Substitutions in a nanobody against a fungal thioredoxin-like protein

The target is a thioredoxin-like protein from fungi: MAAVKQIVDKAISENAIAVFSKSYCPYCKAAKETLAAFTKDFYVIELDQESNGADIQNYLGEKTQQRTVPNIFIKGKHIGGNSDLSSLKSSGKLKSLIEA

The starting nanobody, numbered sequentially along its chain: EVQLLESGGGEVQPGGSLRLSCAASGFTSSFDVMSWYRQAPGKQREWVSTILFGDSTLYAESVKGRFTISRDNAKNTLYLQMSSLRAEDTAVYYCAKPKSSEGFYRVGRERPDYWGQGTLVTVKP

The two are predicted to dock like this:
Amino acid sequence: MAAVKQIVDKAISENAIAVFSKSYCPYCKAAKETLAAFTKDFYVIELDQESNGADIQNYLGEKTQQRTVPNIFIKGKHIGGNSDLSSLKSSGKLKSLIEA
Amino acid sequence: EVQLLESGGGEVQPGGSLRLSCAASGFTSSFDVMSWYRQAPGKQREWVSTILFGDSTLYAESVKGRFTISRDNAKNTLYLQMSSLRAEDTAVYYCAKPKSSEGFYRVGRERPDYWGQGTLVTVKP
Repeated sequence: MAAVKQIVDKAISENAIAVFSKSYCPYCKAAKETLAAFTKDFYVIELDQESNGADIQNYLGEKTQQRTVPNIFIKGKHIGGNSDLSSLKSSGKLKSLIEA
Repeated sequence: EVQLLESGGGEVQPGGSLRLSCAASGFTSSFDVMSWYRQAPGKQREWVSTILFGDSTLYAESVKGRFTISRDNAKNTLYLQMSSLRAEDTAVYYCAKPKSSEGFYRVGRERPDYWGQGTLVTVKP
């Protein structure tokens, strides 16, 4: 869908950090709290609060080969989910990626 | 018409505690991102804390570990529990909310569209 593609691509390209999330998901909560320790400037899309949330998630699956949430992008790069974000944090790379 | 009304401010000794409340009304949708800001005399208004969908909480470094943001969705009320207060916490505290109530939001650097009138917190030297 062209509208969904535009929404997703714009969120990723225009924001240093974009998090595709579901508001009640524990892993999504964990990811947002991890990011907040390094920055207060990130963009969130709560798919369960959007009428086209399922279409967005399907497009993300096509774009990234990941259909799960959280689905995280930093500086336009696909990071992955909460476990991938945690790995970047523990390796010391997350702070420099956000601050670069 | 969105209305935000803060209360609970007052004078307190250093190391003391206060709990601020913000009564919210006039929203056409469910709960979303809400924030506390503060403005000390002669300073720019600064971000203090934000509560997100799903009750994830964020804090400015200067208040982390001392302030707790929370809300009661049944009462449409936002809270800020302040403890270990210091003279530099003296400010007018504002409850704030962005216009959008949908699932898209920016954390932290939003320019809130709705503001309360503020409640004064004074920490005596």

All structures and binding outcomes here are computed predictions, with no experiment behind them.

Does F104→L, in the binder's CDR3, weaken or strengthen its association with the target? It is predicted to weaken it. Leucine keeps the position hydrophobic but gives up the aromatic ring. Neither version is placed reliably on the target, so contacts cannot explain the loss. The starting design remains the current lead.

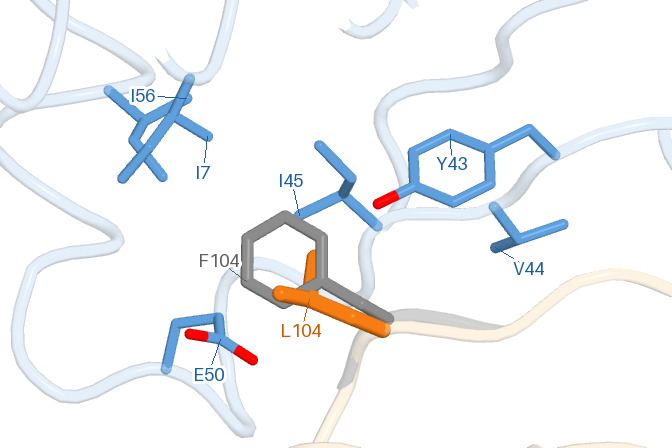
F104→L, with the old side chain gray, the new one orange, and target residues including Y43, I45 and E50 blue. Dashes in these pictures mark polar contacts in a single prediction; a bond that most other predictions lack is treated as absent in the text.

Is the CDR2 variant L58→W a stronger binder than the current lead, or a weaker one? A weaker one, by prediction. Tryptophan needs much more room than leucine, but without a dependable model of either complex, crowding is only a guess. L58 stays.

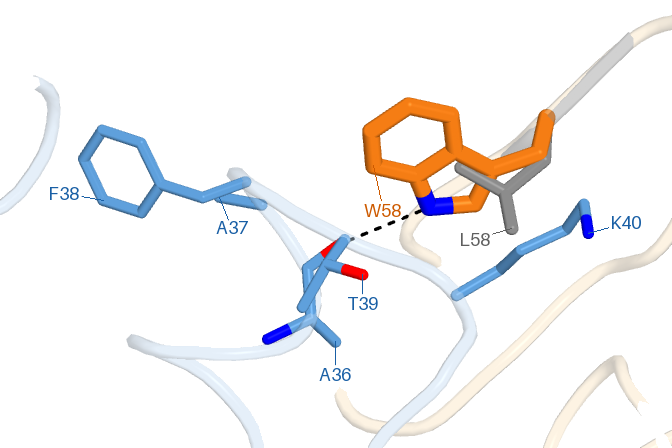
L58→W near target residues A36 to K40, with the old binder laid onto the new pose.

Does F53→W, also in CDR2, damage the interface? Yes, binding is expected to suffer, and F53 is retained. The side chain remains aromatic while gaining bulk and a hydrogen-bond donor. Both poses are too uncertain to show which difference matters.

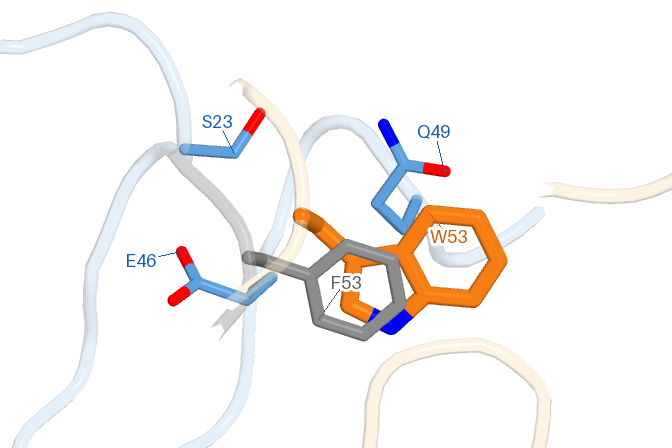
F53→W with target S23, E46 and Q49.

Would R109→S, in CDR3, count as an affinity-maturing substitution? No, predicted affinity stays flat. A short hydroxyl-bearing side chain replaces a long positive one, and the binder's placement remains unresolved. The substitution is not carried forward.

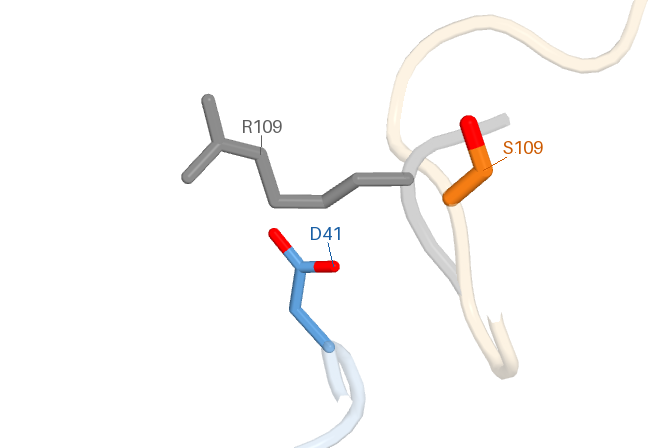
R109→S beside target D41.

Is complex formation favoured or disfavoured by Y105→F in CDR3? It is disfavoured in the model, so Y105 stays. Only the tyrosine hydroxyl is removed, but neither structure is trustworthy enough to identify a partner for it.

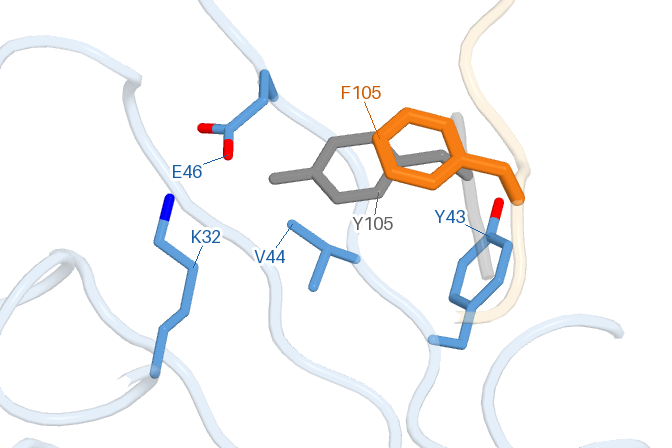
Y105→F with target K32, Y43, V44 and E46.

Is the CDR2 variant S56→K better than the current lead, worse, or tied? Its computed binding is worse. Lysine adds length and positive charge, though with no settled pose before or after, the cause remains open. The starting design still leads.

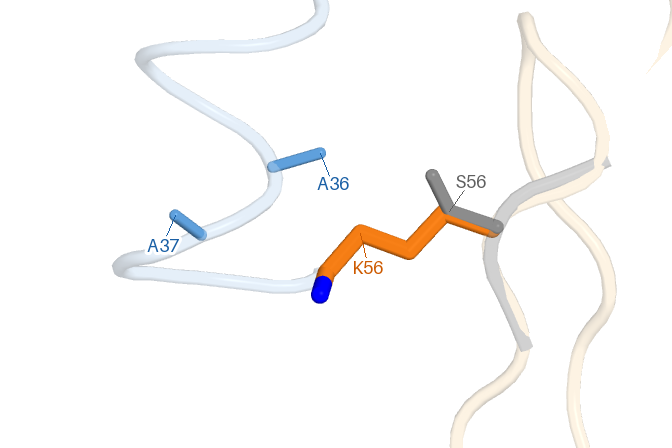
S56→K near target A36 and A37, with the old binder superimposed on the new pose.

Does F104→R, in CDR3, weaken or strengthen the association? It strengthens the predicted association greatly. The binder now takes a well-defined pose, in which R104 lies against target Y43, I45 and E50 and forms a salt bridge with that glutamate. Arginine offers both a hydrocarbon stem for packing and a positive tip. Since neither phenylalanine nor leucine can pair with an acid, the charge plausibly fixes the loop in place. This variant becomes the current lead.

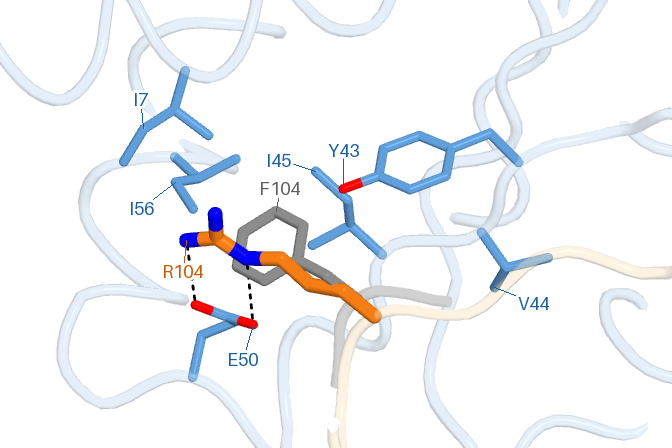
F104→R among target residues including Y43, I45 and E50.

Which better describes the CDR3 variant R109→G, a stronger binder or a weaker one? A stronger binder, as modelled, and it takes the lead. R109 rests against target T39 and K40, whereas G109 makes a backbone-to-backbone hydrogen bond with K40. Binder E102 also gains contact with target E50 and hydrogen bonds to S51. In exchange, binder T57 and L58 lose their contacts with target K29, and binder Y59 loses its backbone hydrogen bond to target E33. Glycine's flexibility may let the main chain approach more closely. Serine brought no gain here, but it was tried before the binder had a defined pose.

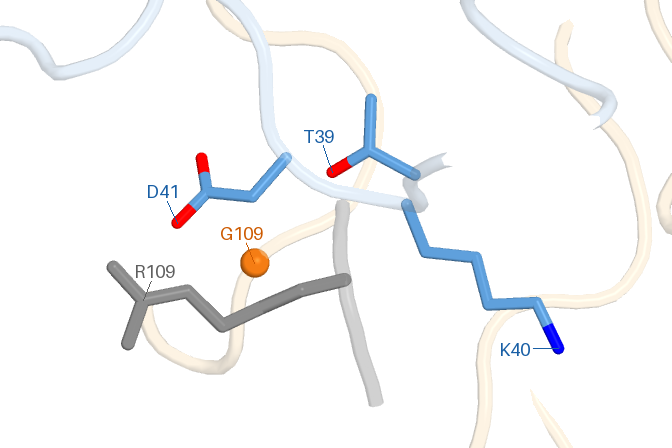
R109→G with target T39, K40 and D41.

Does R106→H, in CDR3, harm the interface? No, binding is predicted to hold. R106 hydrogen-bonds to target N15 and forms a salt bridge with D41. Histidine hydrogen-bonds to both and leans on target Y43, while binder E102 loses a hydrogen bond to target S51. The new contacts seem to balance the lost ones, suggesting that a full positive charge is optional here. The current lead keeps R106.

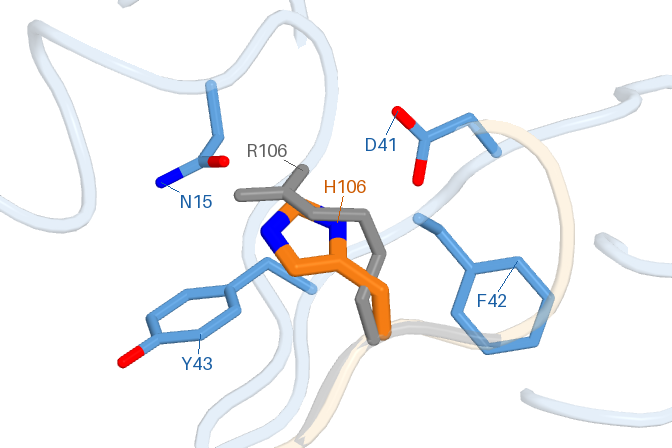
R106→H with target N15, D41, F42 and Y43.

Does Y105→L, in CDR3, mature affinity? No, it erodes predicted affinity severely. Y105 pairs its backbone with target V44, lies across target V44 and E46, and hydrogen-bonds to target K32 and E46. With leucine, the binder can no longer be placed reliably. A branched aliphatic side chain probably cannot reproduce the broad, flat contact of the ring, and it has no polar group either. Y105 stays.

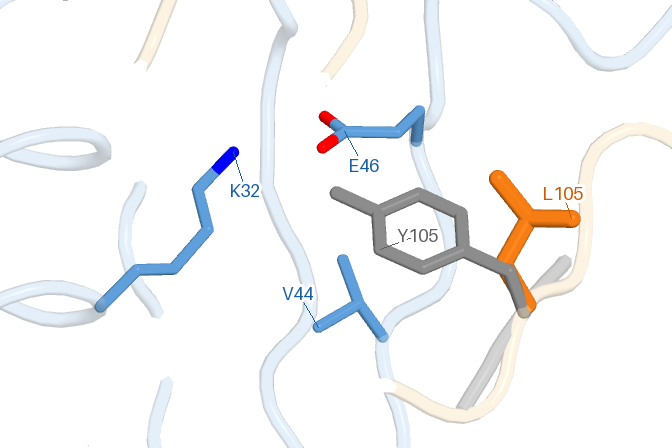
Y105→L with target K32, V44 and E46.

Does R111→D, in CDR3, favour or disfavour complex formation? It favours it in the prediction, and the substitution joins the current lead. Neither residue makes lasting contact with the target, so contacts do not explain the gain. Reversing the charge might influence the loop's shape or the binder's overall electrostatics.

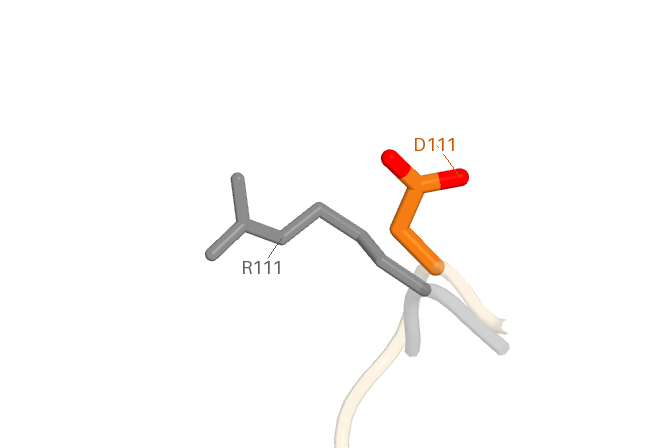
R111→D, with no target residue near enough to draw.

Should the CDR3 variant G103→Q be called better, worse or a tie? Far worse, in predicted binding. G103 hydrogen-bonds through its backbone to target E50 and to the backbone of target E46. Glutamine keeps the E46 bond and presses against target Q49 and E50, but the backbone bond to E50 disappears. Neighbouring binder E102 also loses its contact with E50 and its bond to the backbone of target S51. A side chain here appears to displace a closely fitted stretch of loop, and G103 is kept.

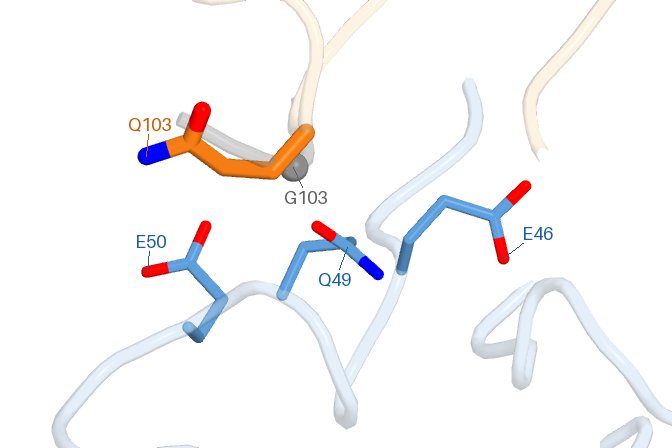
G103→Q with target E46, Q49 and E50.

Does Y59→R, in CDR2, loosen or tighten the association? It is predicted to do neither. Y59 only grazes target A36, while arginine forms a salt bridge with E33 on the target's helix. An ion pair at the rim of an interface may barely repay the cost of shedding water and ordering a flexible side chain. The current lead is unchanged.

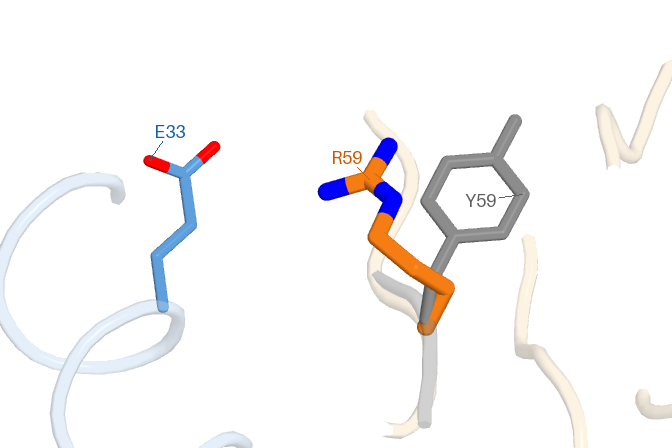
Y59→R beside target E33.

Does S100→Q, in CDR3, give a stronger binder than the current lead, or a weaker one? A stronger one is predicted, and it becomes the current lead. Neither side chain engages the target consistently, so the effect is probably indirect. Elsewhere, the binder's framework E46 gains a salt bridge with target K40, binder W47 settles against the same lysine, and the backbone of binder R104 bonds to target E50. Binder Y105 loses its hydrogen bond to target K32.

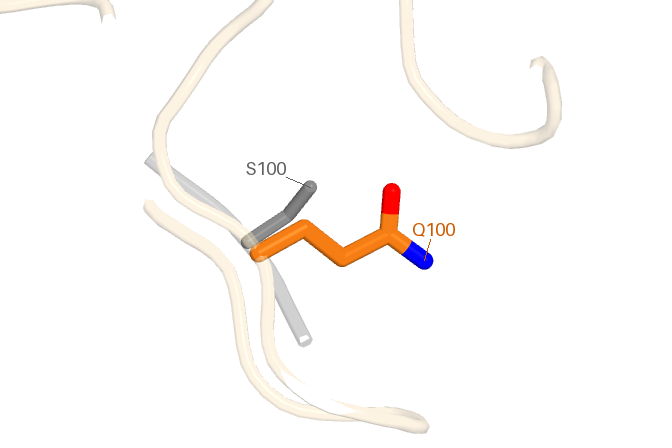
S100→Q, with no target residue close enough to show.

Does the CDR3 substitution Y105→F damage the interface of this current lead? No, binding is expected to hold. Phenylalanine preserves the backbone pairing with target V44 and the packing against target V44 and E46, losing only the hydrogen bond to that glutamate. Set beside leucine's result, this suggests that the ring matters more than the hydroxyl. The same substitution set the starting design back, however, so the tolerance seems to depend on the surrounding sequence. Y105 is retained.

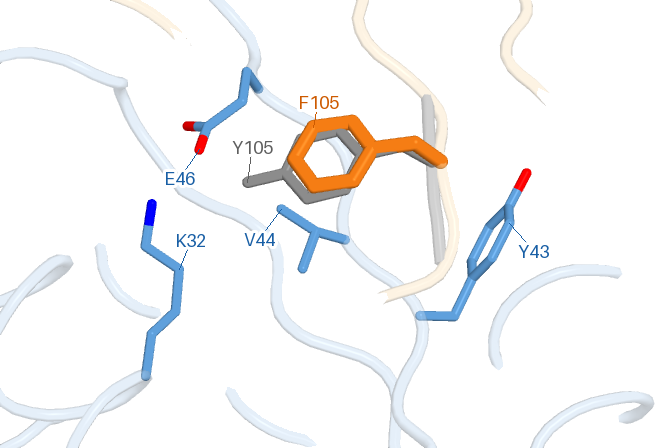
Y105→F beside target K32, Y43, V44 and E46.

Would Y105→R, in CDR3, be an affinity-maturing change? No, computed affinity falls sharply. Tyrosine's defined contacts with target V44 and E46 give way to an uncertain pose. Arginine could in principle pair with the glutamate, but of the residues tried here only tyrosine and phenylalanine support a defined complex, which points to a need for aromatic shape. The variant is dropped.

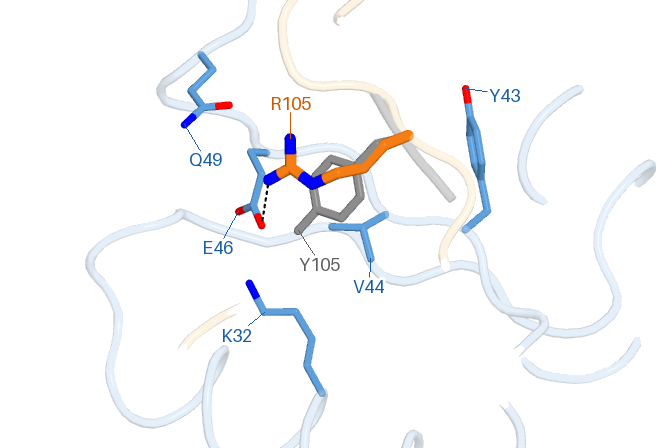
Y105→R among target residues including K32, V44 and E46.

Is complex formation favoured or disfavoured by Y59→F in CDR2? Neither, as modelled. Both rings just brush target A36, and a new contact between binder E61 and target A37 brings no clear benefit. Together with the arginine variant, this suggests that side chain 59 contributes little. The current lead keeps Y59.

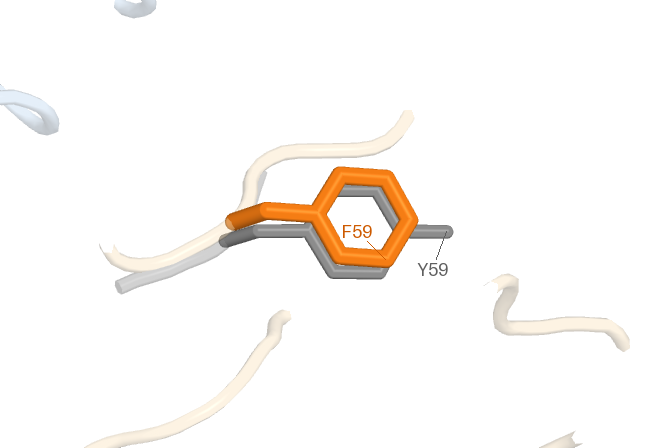
Y59→F, with no target residue within drawing range.

Is the CDR3 variant G103→S better, worse or tied? Its predicted binding is far worse. Serine keeps the backbone pairing with target E46, contacts target Q49 and E50, and replaces glycine's backbone bond to E50 with a side-chain one. Binder Y105 regains its bond to target K32, but binder E102 leaves E50 and binder E46 loses its salt bridge with target K40. Since small serine and larger glutamine both cost so much, the site probably needs glycine's compactness or backbone freedom. G103 stays.

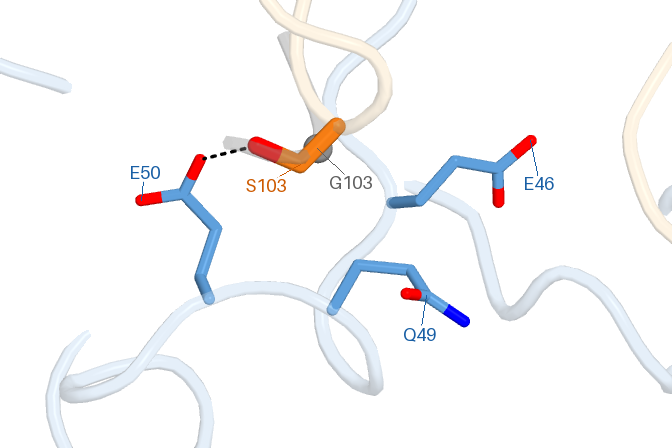
G103→S with target E46, Q49 and E50.

Does F53→Q, in CDR2, weaken or strengthen the association? It weakens the modelled association. F53 nestles against target S23, E46 and Q49, whereas glutamine offers only a hydrogen bond to Q49. Binder Y105 recovers its bond to target K32, but binder R104 loses its backbone bond to target E50. The polar contact apparently cannot replace the ring's packing. Tryptophan also fared worse, in the starting design, so size may matter as well as aromaticity. F53 is kept.

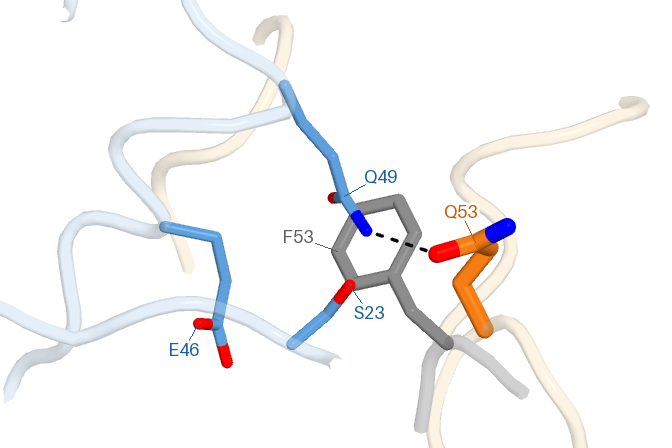
F53→Q with target S23, E46 and Q49.

The best design overall carries S100→Q, F104→R, R109→G and R111→D, has a confidently modelled interface, and is predicted to bind far better than the start: EVQLLESGGGEVQPGGSLRLSCAASGFTSSFDVMSWYRQAPGKQREWVSTILFGDSTLYAESVKGRFTISRDNAKNTLYLQMSSLRAEDTAVYYCAKPKQSEGRYRVGGEDPDYWGQGTLVTVKP

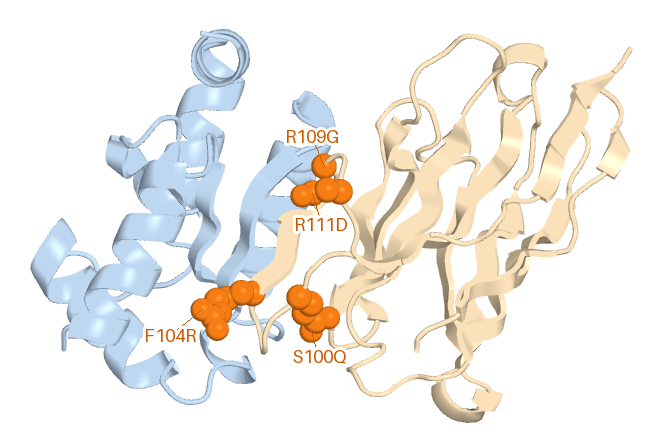
The final complex, with the target pale blue, the binder pale orange, and side chains that differ from the start as orange spheres.

Against this target, the predictions favour a CDR3 that runs along the strand from D41 to E46 and the adjoining loop. Binder G103, Y105, V107 and G109 pair their backbones with target E46, V44, F42 and K40, respectively. In the binder, the preferred residues are glycine at 103 and 109, arginine at 104 to meet target E50, and tyrosine or phenylalanine at 105. Either arginine or histidine at 106 serves target N15 and D41.

Around this core, binder F53 covers target S23, E46 and Q49, binder L58 lies against target K32 and E33, binder E102 reaches target S51, and framework E46 and W47 hold target K40. Binder Q100 and D111 are favoured without steady target contacts, while position 59 is tolerant. The predictions argue against a side chain at 103, leucine or arginine at 105, a purely hydrophobic residue at 104, and glutamine at 53. With less structural support, they also discourage tryptophan at 53 or 58 and lysine at 56.